# Designing a nanobody against a Cetobacterium heavy-metal-associated domain-containing protein

Target, a heavy-metal-associated domain-containing protein from Cetobacterium (possibly one domain of it): MKRKVLINGMSCMNCVRHVKEALEEIPGMESVQVDLATKSAIITGDVAESLIVKVLADHDYEVLEFQQV

Starting nanobody, numbered sequentially along the chain: QVQLQESGGGLVQPGGSLRLSCAASGSIDSFRDMGWYRQAPGKQRELVAAINSRDLTNYADSVKGRFTISRDNAKNTVYLQMNSLKPEDTAVYYCTARARHENIAYWGQGTQVTVSS

Predicted structure:
């Protein structure tokens, strides 16, 4: 399942790297592509949205919205 | 190179329990995560449960509260405790492990779980 995650707090390439790494560590996450210009990530995998929100919040990133792609 | 050996499958009555084991040929800390997928006849393969090296877990909604994934680093083994089994849990269960530095997943050969009265 492919989804787009809008993420508050991504302002630089270090933030992009941290978000990508945090998401990739979630078990069941298959792919992660983070885009600084749109402040979003495209993800695939069987991962609950609540787990994504929790993991990103633990790293001080706020999820604003999930969109189907 | 990496070998995953599943065990613990079988036939069980509804409401029963089984414990699946997956022994890895190397240290399980070398993987990003390990887990279990299942595939029933005529259905797509689906994630059941997965656990990473820091004990973060992910469960399918259909198994939450009934199944528990755990790992034993000393034995290089991941377990799936399956309680309150239902006929809908009937499937081949595959152990998986994801490489830490590559987009590669390793798969076991699968173990049959059948829940039937």
């Amino acid at each position: 399942m492919k989804r787009k995650v809008l993420i508050n707090g991504m302002s630089c390439m270090n933030c992009v790297r941290h978000v990508k790494e945090a998401l990739e560590e979630i078990p069941g996450m298959e792919s992660v592509q983070v885009d600084l210009a749109t402040k979003s990530a495209i993800i695939t995998g069987d991962v609950a949205e609540s787990l994504i929100v929790k993991v990103l919040a633990d790293h001080d990133y706020e999820v604003l919205e999930f969109q189907q792609v | 190179q990496v070998q995953l050996q599943e065990s613990g499958g079988g036939l069980v009555q509804p409401g029963g329990s089984l414990r699946l084991s997956c022994a890895a040929s190397g240290s399980i800390d070398s993987f990003r995560d390990m887990g279990w997928y299942r595939q029933a006849p005529g259905k797509q393969r689906e994630l059941v449960a997965a656990i990473n090296s820091r004990d973060l877990t992910n469960y399918a909604d259909s198994v939450k509260g009934r199944f528990t994934i755990s790992r034993d680093n000393a034995k290089n083994t991941v377990y799936l405790q399956m309680n309150s089994l239902k006929p809908e849990d009937t499937a081949v269960y595959y152990c998986t492990a994801r490489a830490r530095h590559e987009n590669i997943a390793y798969w076991g050969q699968g173990t049959q779980v059948t829940v039937s009265s």

All structures here are computed, and each mutation's effect is inferred from those predictions rather than measured.

## CDR3 and the start of CDR2

The first candidate pairs Arg98Phe with Asn103Gly in the binder's CDR3. Judged against the starting design, it is predicted to bind less well. Arg98 hydrogen-bonds to the backbone of target Glu24, Ile26 and Met29, whereas phenylalanine has no polar group and only grazes target Glu30. Gly103 gives up a faint touch on Glu30, and binder Arg32 gains a bond to the Met29 backbone. Losing the bonds from position 98 is a plausible cause, though the mutations are not separated. The starting design remains the parent, the sequence on which the next candidate is built.

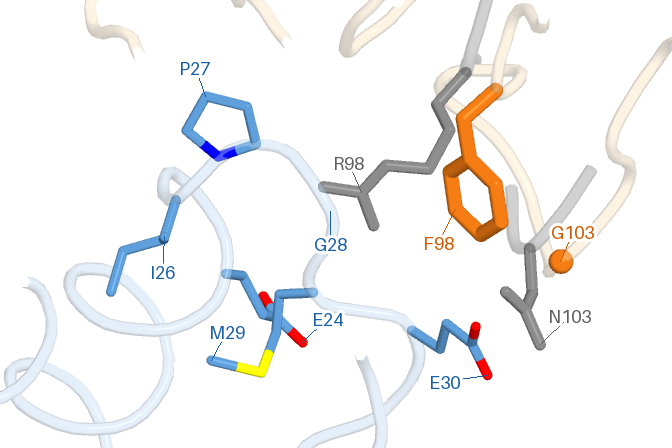
Arg98Phe and Asn103Gly near target Glu24, Ile26, Met29 and Glu30, with old side chains gray, new ones orange and target residues blue. Only one of the repeated predictions is pictured each time, with dashes for its possible hydrogen bonds; the text follows the consensus of the predictions, so the two can differ.

My read of the prediction for Ala105Leu, also in CDR3, is a probable gain in affinity. Neither side chain contacts the target steadily, but in CDR1, Arg32 and Asp33 gain hydrogen bonds to the backbone of target Met29 and Gly28, respectively. The larger leucine may act indirectly, by changing how the loops sit. This candidate becomes the parent.

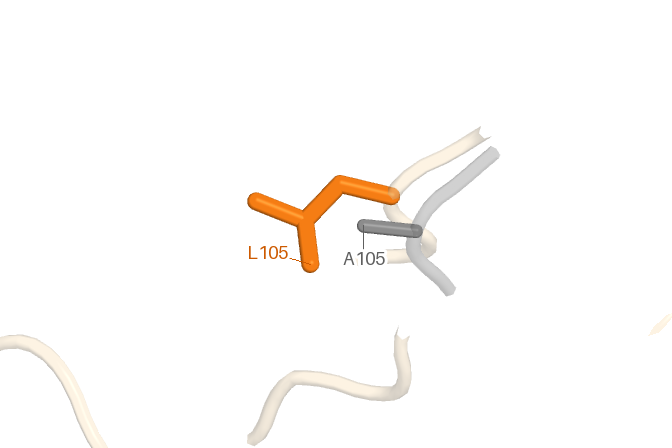
Ala105Leu, with no target residue close enough to be drawn.

The variant carrying Ile51Leu in CDR2 and Asn103Gly gains predicted affinity. Binder residue 51 brushes target Pro27 both before and after, and Gly103 again drops the light contact with target Glu30. These contacts do not explain the gain. Both mutations are carried forward.

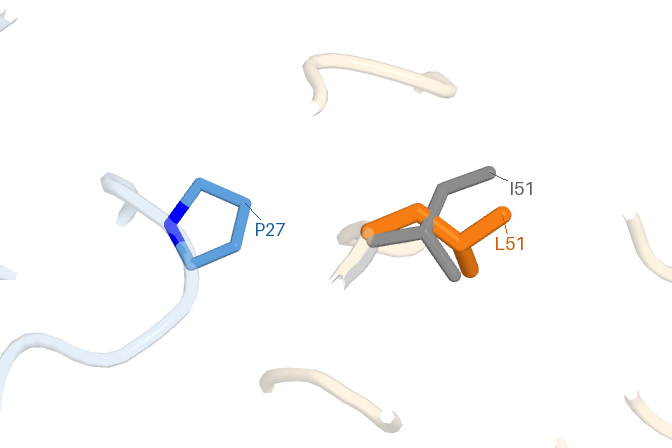
Ile51Leu beside target Pro27.

## Around target Pro27

For Leu56Asn with Asn58Ala, both in CDR2, the computed binding call is a large loss. In the parent, Leu56 lies against target Ile26 and Pro27. Asn58 hydrogen-bonds to the backbone of target Pro27 and Asp46 and rests on Pro27 and the target's Leu51. The candidate cannot be placed reliably on the target. It removes both a hydrophobic contact and a hydrogen-bonding amide, and either could matter, so the parent stands.

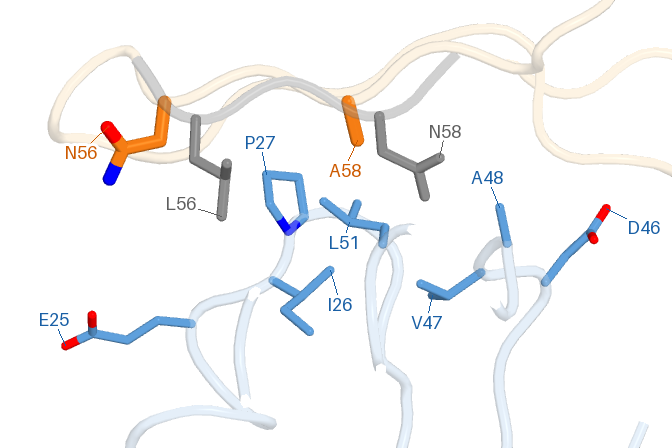
Leu56Asn and Asn58Ala near target Ile26, Pro27, Asp46 and Leu51.

The likely effect of Leu51Ile, Ala99Ser and Leu105Ala together is weaker predicted binding. Binder residue 51 still skims target Pro27, and CDR3 positions 99 and 105 have no stable target contact in either form, so the contacts offer no explanation. Undoing the earlier Ala105Leu gain may contribute. None of these mutations is kept.

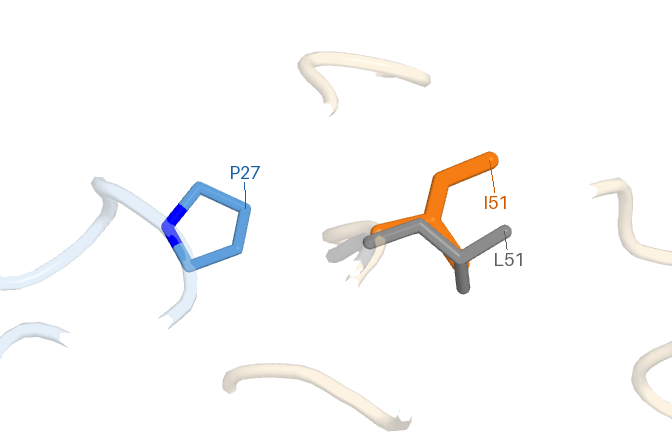
Leu51Ile next to target Pro27.

Compared with the parent, Asn52Arg in CDR2 is predicted to diminish binding greatly. Asn52 hydrogen-bonds to the backbone of target Glu25 and sits against Pro27. Arginine touches both residues and forms a salt bridge with Glu25, but loses the backbone bond. An attractive charge pair apparently cannot replace a short, well-placed amide here, and Asn52 stays.

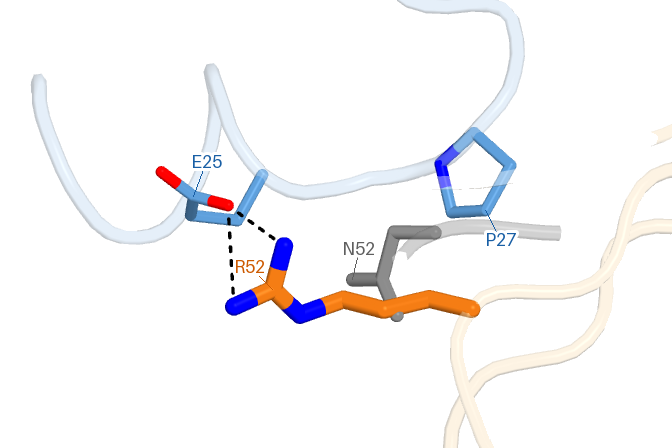
Asn52Arg with target Glu25 and Pro27.

## CDR1, CDR3 and the target's acidic helix

I read the prediction for Asp33Thr in CDR1 with Glu102Thr in CDR3 as a probable affinity gain. Asp33 lies on target Pro27 and bonds to the Gly28 backbone, while Thr33 leans on target Glu25 instead. Position 102 has no steady contact either way. Binder Arg32 now packs against target Glu21 and forms a salt bridge with Glu25, and framework Tyr37 bonds to the Gly28 backbone, although Asn58 leaves the target's Leu51.

Both mutations remove a negative charge, which may suit a surface rich in glutamate, but their shares of the gain are unknown. Both enter the parent.

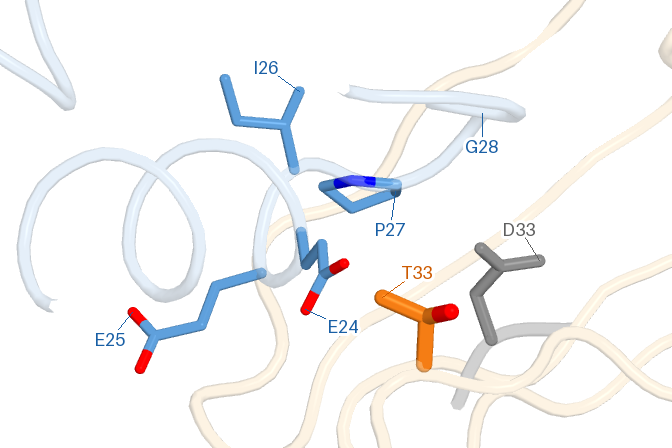
Asp33Thr near target Glu25, Pro27 and Gly28.

The variant combining Leu51Ile, Arg98Tyr and His101Glu is predicted to gain affinity. In this parent, Arg98 packs and forms a salt bridge with target Glu24 and bonds to the backbone of Met29 and Glu30. Tyr98 instead hydrogen-bonds to Glu24 and lies against both Glu24 and Glu30. Tyrosine offers a broad ring together with a hydroxyl, the polar group that phenylalanine lacks. Binder residue 51 still only grazes target Pro27, and CDR3 position 101 has no steady contact before or after.

Elsewhere, binder Arg32 gains packing on target Glu25, and Arg100 forms a salt bridge with it. Tyr37 loses its bond to target Gly28, binder Arg45 its salt bridge with Glu30, and Leu56 its contact with the target's Leu51. The gain belongs to the three mutations as a group, and all are carried forward.

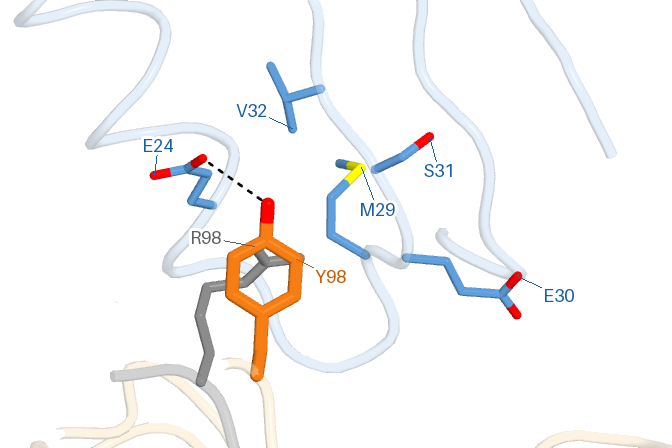
Arg98Tyr beside target Glu24, Met29 and Glu30.

The modelled call for Arg32Phe with Tyr98Gln is a large loss of binding. Arg32 lies along target Glu21, Glu24 and Glu25 and pairs its charge with the latter two, which phenylalanine cannot do. Glutamine can hydrogen-bond but lacks the ring that Tyr98 sets against Glu24 and Glu30. No dependable complex emerges, and either mutation could be responsible. The parent is unchanged.

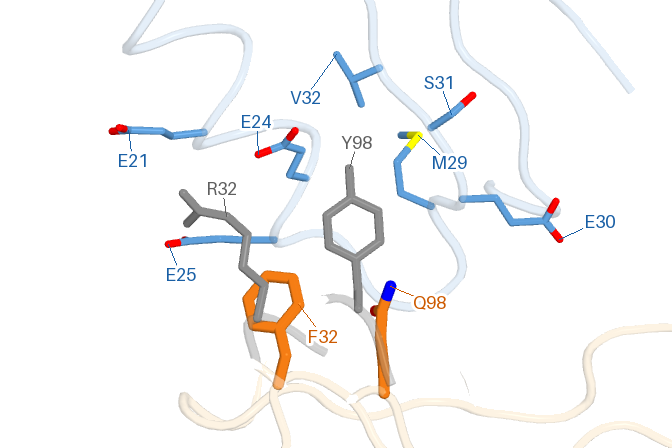
Arg32Phe and Tyr98Gln near target Glu21, Glu24, Glu25 and Glu30.

## CDR2 against the target's backbone

With Asn58Leu, binding is expected to become much weaker. Leucine is close to asparagine in size, but its side chain cannot hydrogen-bond to the backbone of target Pro27 and Asp46, and the prediction finds no convincing binding position. This single mutation suggests that Asn58 matters for its polar amide as well as its bulk. It is not kept.

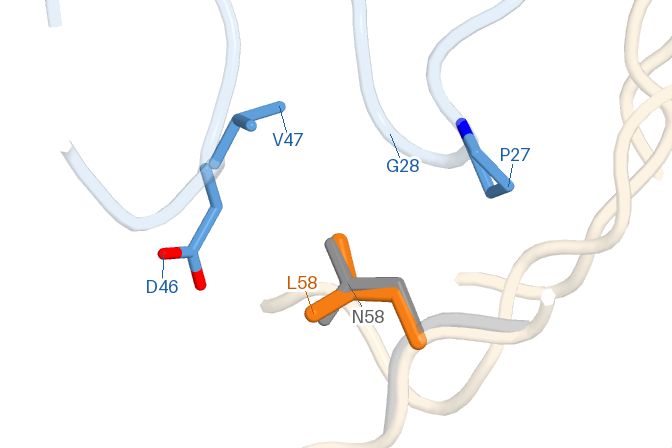
Asn58Leu near target Pro27 and Asp46, with the variant laid onto the parent's pose.

Measured only by prediction against the parent, Asn52Asp with Ser53Arg confers greatly diminished binding. Aspartate keeps the shape of Asn52 but lacks the amide NH that can donate a bond to the target's Glu25 backbone, and it brings negative charge near that glutamate. Ser53, which just reaches Glu25, becomes far bulkier. With no reliable complex, the two effects cannot be separated, and both mutations are dropped.

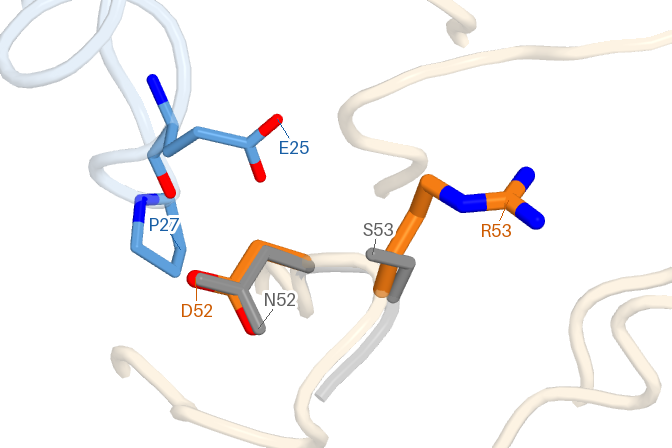
Asn52Asp and Ser53Arg near target Glu25 and Pro27, with the variant superimposed on the parent's pose.

My reading of the model for Ala50Val is a probable large loss in affinity. The methyl group of Ala50 rests directly on target Pro27, and the valine variant has no well-defined placement. A branched side chain may simply not fit against the proline ring. Ala50 stays.

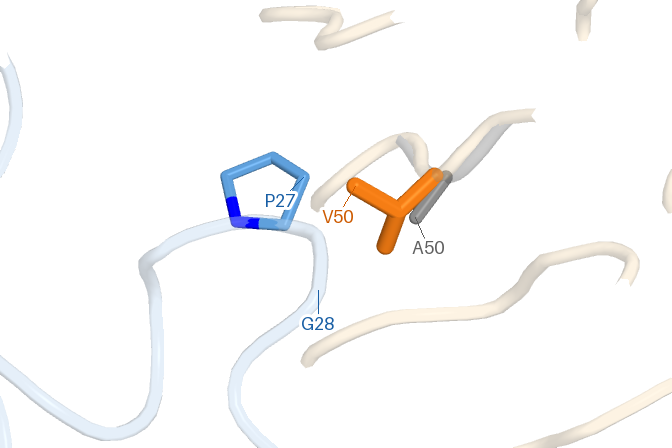
Ala50Val near target Pro27 and Gly28, with the variant laid onto the parent's pose.

The variant with Asn52Val, Gly103Thr and Leu105Met loses much of its predicted affinity, and it sits differently on the target. Val52 touches target Glu25 but has neither the backbone bond nor the Pro27 contact of Asn52. Thr103 loses the glycine's slight contact with target Glu24. Leu105, which in this parent lies against target Glu30, gives way to a methionine on Pro27. Because the whole binder moves, no single mutation can be blamed, and none is retained.

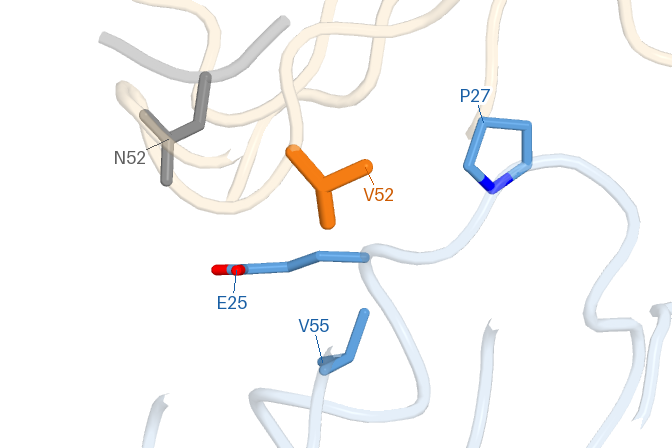
Asn52Val near target Glu25, Pro27 and Val55, with the old binder laid onto the new pose.

For Asn58Tyr, the predicted call is a large loss of binding, with no trustworthy placement on the target. Tyrosine can hydrogen-bond, but its hydroxyl lies at the far end of a large ring, probably out of position for the backbone of target Pro27 and Asp46. Together with the alanine and leucine candidates, this points to a need for both the length and the polarity of asparagine. The parent keeps Asn58.

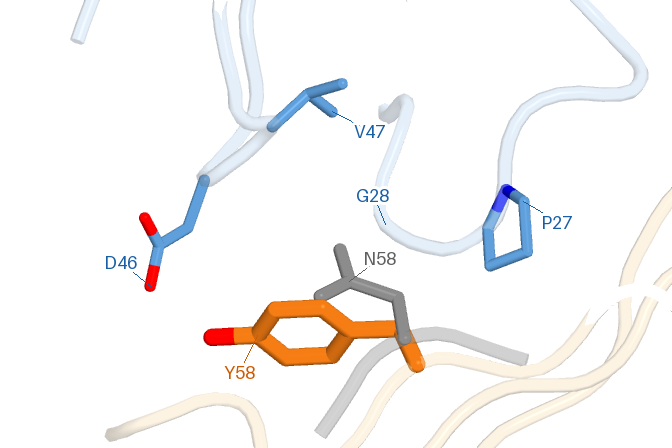
Asn58Tyr beside target Pro27, Gly28 and Asp46.

## Around target Glu24 and Glu25

The expected effect of Tyr98Asn is much weaker binding. The short asparagine holds no steady target contact, so the bond to target Glu24 and the packing on Glu24 and Glu30 disappear. Binder Arg32, Thr33 and Tyr37 also lose packing on Glu21, Glu25 and Glu30, respectively. New contacts from Thr33 to target Pro27, and from Leu56 and Asn58 to the target's Leu51, do not compensate. Position 98 appears to need reach as well as polarity, and Tyr98 stays.

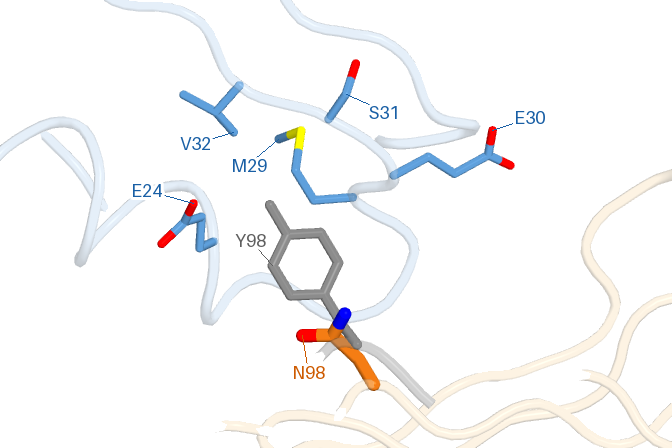
Tyr98Asn near target Glu24 and Glu30.

Relative to the parent, Asn52Lys is predicted to impair binding severely, and it yields no credible complex. Like arginine, lysine complements the charge of target Glu25 but is probably too long to reproduce the bond to its backbone while nestling against Pro27. Every candidate that replaces Asn52 fares much worse, whether the new residue is basic, acidic or hydrophobic, which suggests that the amide itself matters. The mutation is discarded.

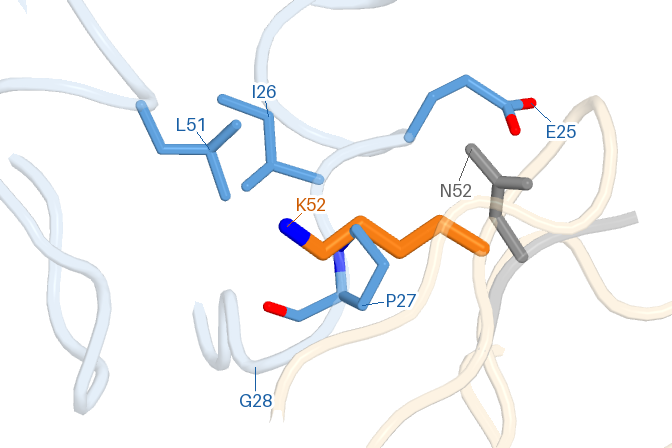
Asn52Lys near target Glu25 and Pro27, with the variant superimposed on the parent's pose.

I read the prediction for Gly103Asp as a probable large drop in affinity. Gly103 lightly touches target Glu24, and aspartate puts a negative charge close to that carboxylate. Binder Arg32 loses packing on target Glu21 and Glu25, and Tyr37 on Glu30, while Thr33 gains contact with Pro27 and Asn58 with the target's Leu51. Repulsion plausibly unsettles this side of the interface, so Gly103 stays.

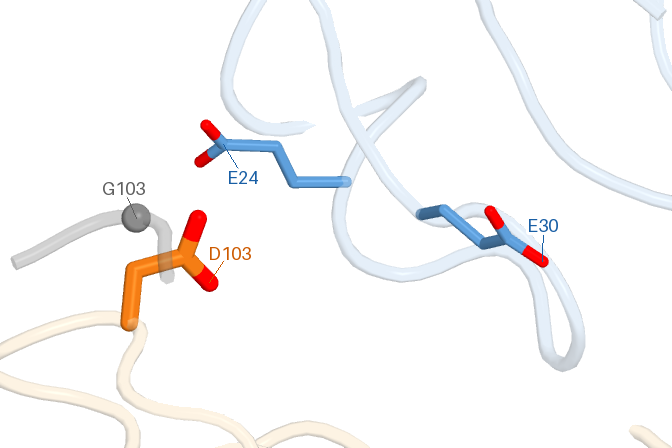
Gly103Asp near target Glu24 and Glu30.

## What the target asks of a binder

The best design is the parent formed by the Leu51Ile, Arg98Tyr and His101Glu candidate. It differs from the start by Asp33Thr, Arg98Tyr, His101Glu, Glu102Thr, Asn103Gly and Ala105Leu. Its predicted binding is far better, and its interface is modelled with confidence.

Final sequence: QVQLQESGGGLVQPGGSLRLSCAASGSIDSFRTMGWYRQAPGKQRELVAAINSRDLTNYADSVKGRFTISRDNAKNTVYLQMNSLKPEDTAVYYCTAYARETGILYWGQGTQVTVSS

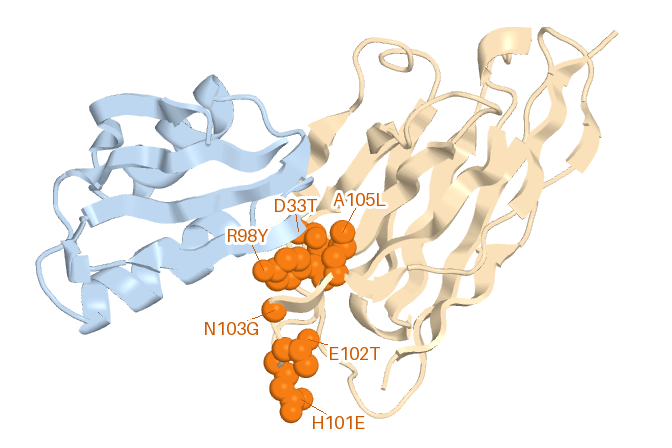
The final complex, with the target pale blue, the binder pale orange and the side chains that differ from the start as orange spheres.

Around target Pro27, the predictions favor a close fit from CDR2: a small Ala50, a hydrophobic Leu56, and asparagines at 52 and 58 that bond to the target's backbone at Glu25, Pro27 and Asp46. Framework Leu47 adds packing on Asp46.

At the target's glutamates, they favor positive charge and broad side chains with polar tips. Arg32 pairs with Glu24 and Glu25, Arg100 with Glu25, and a neutral Thr33 packs alongside. Tyr98 spans Glu24 and Glu30, while Tyr37 and Leu105 also meet Glu30.

The predictions argue against enlarging Ala50, replacing either CDR2 asparagine, shortening Tyr98 to asparagine, or placing an acid at 103. Although this surface is acidic, they also disfavor positive charge at 52, where it costs a backbone hydrogen bond.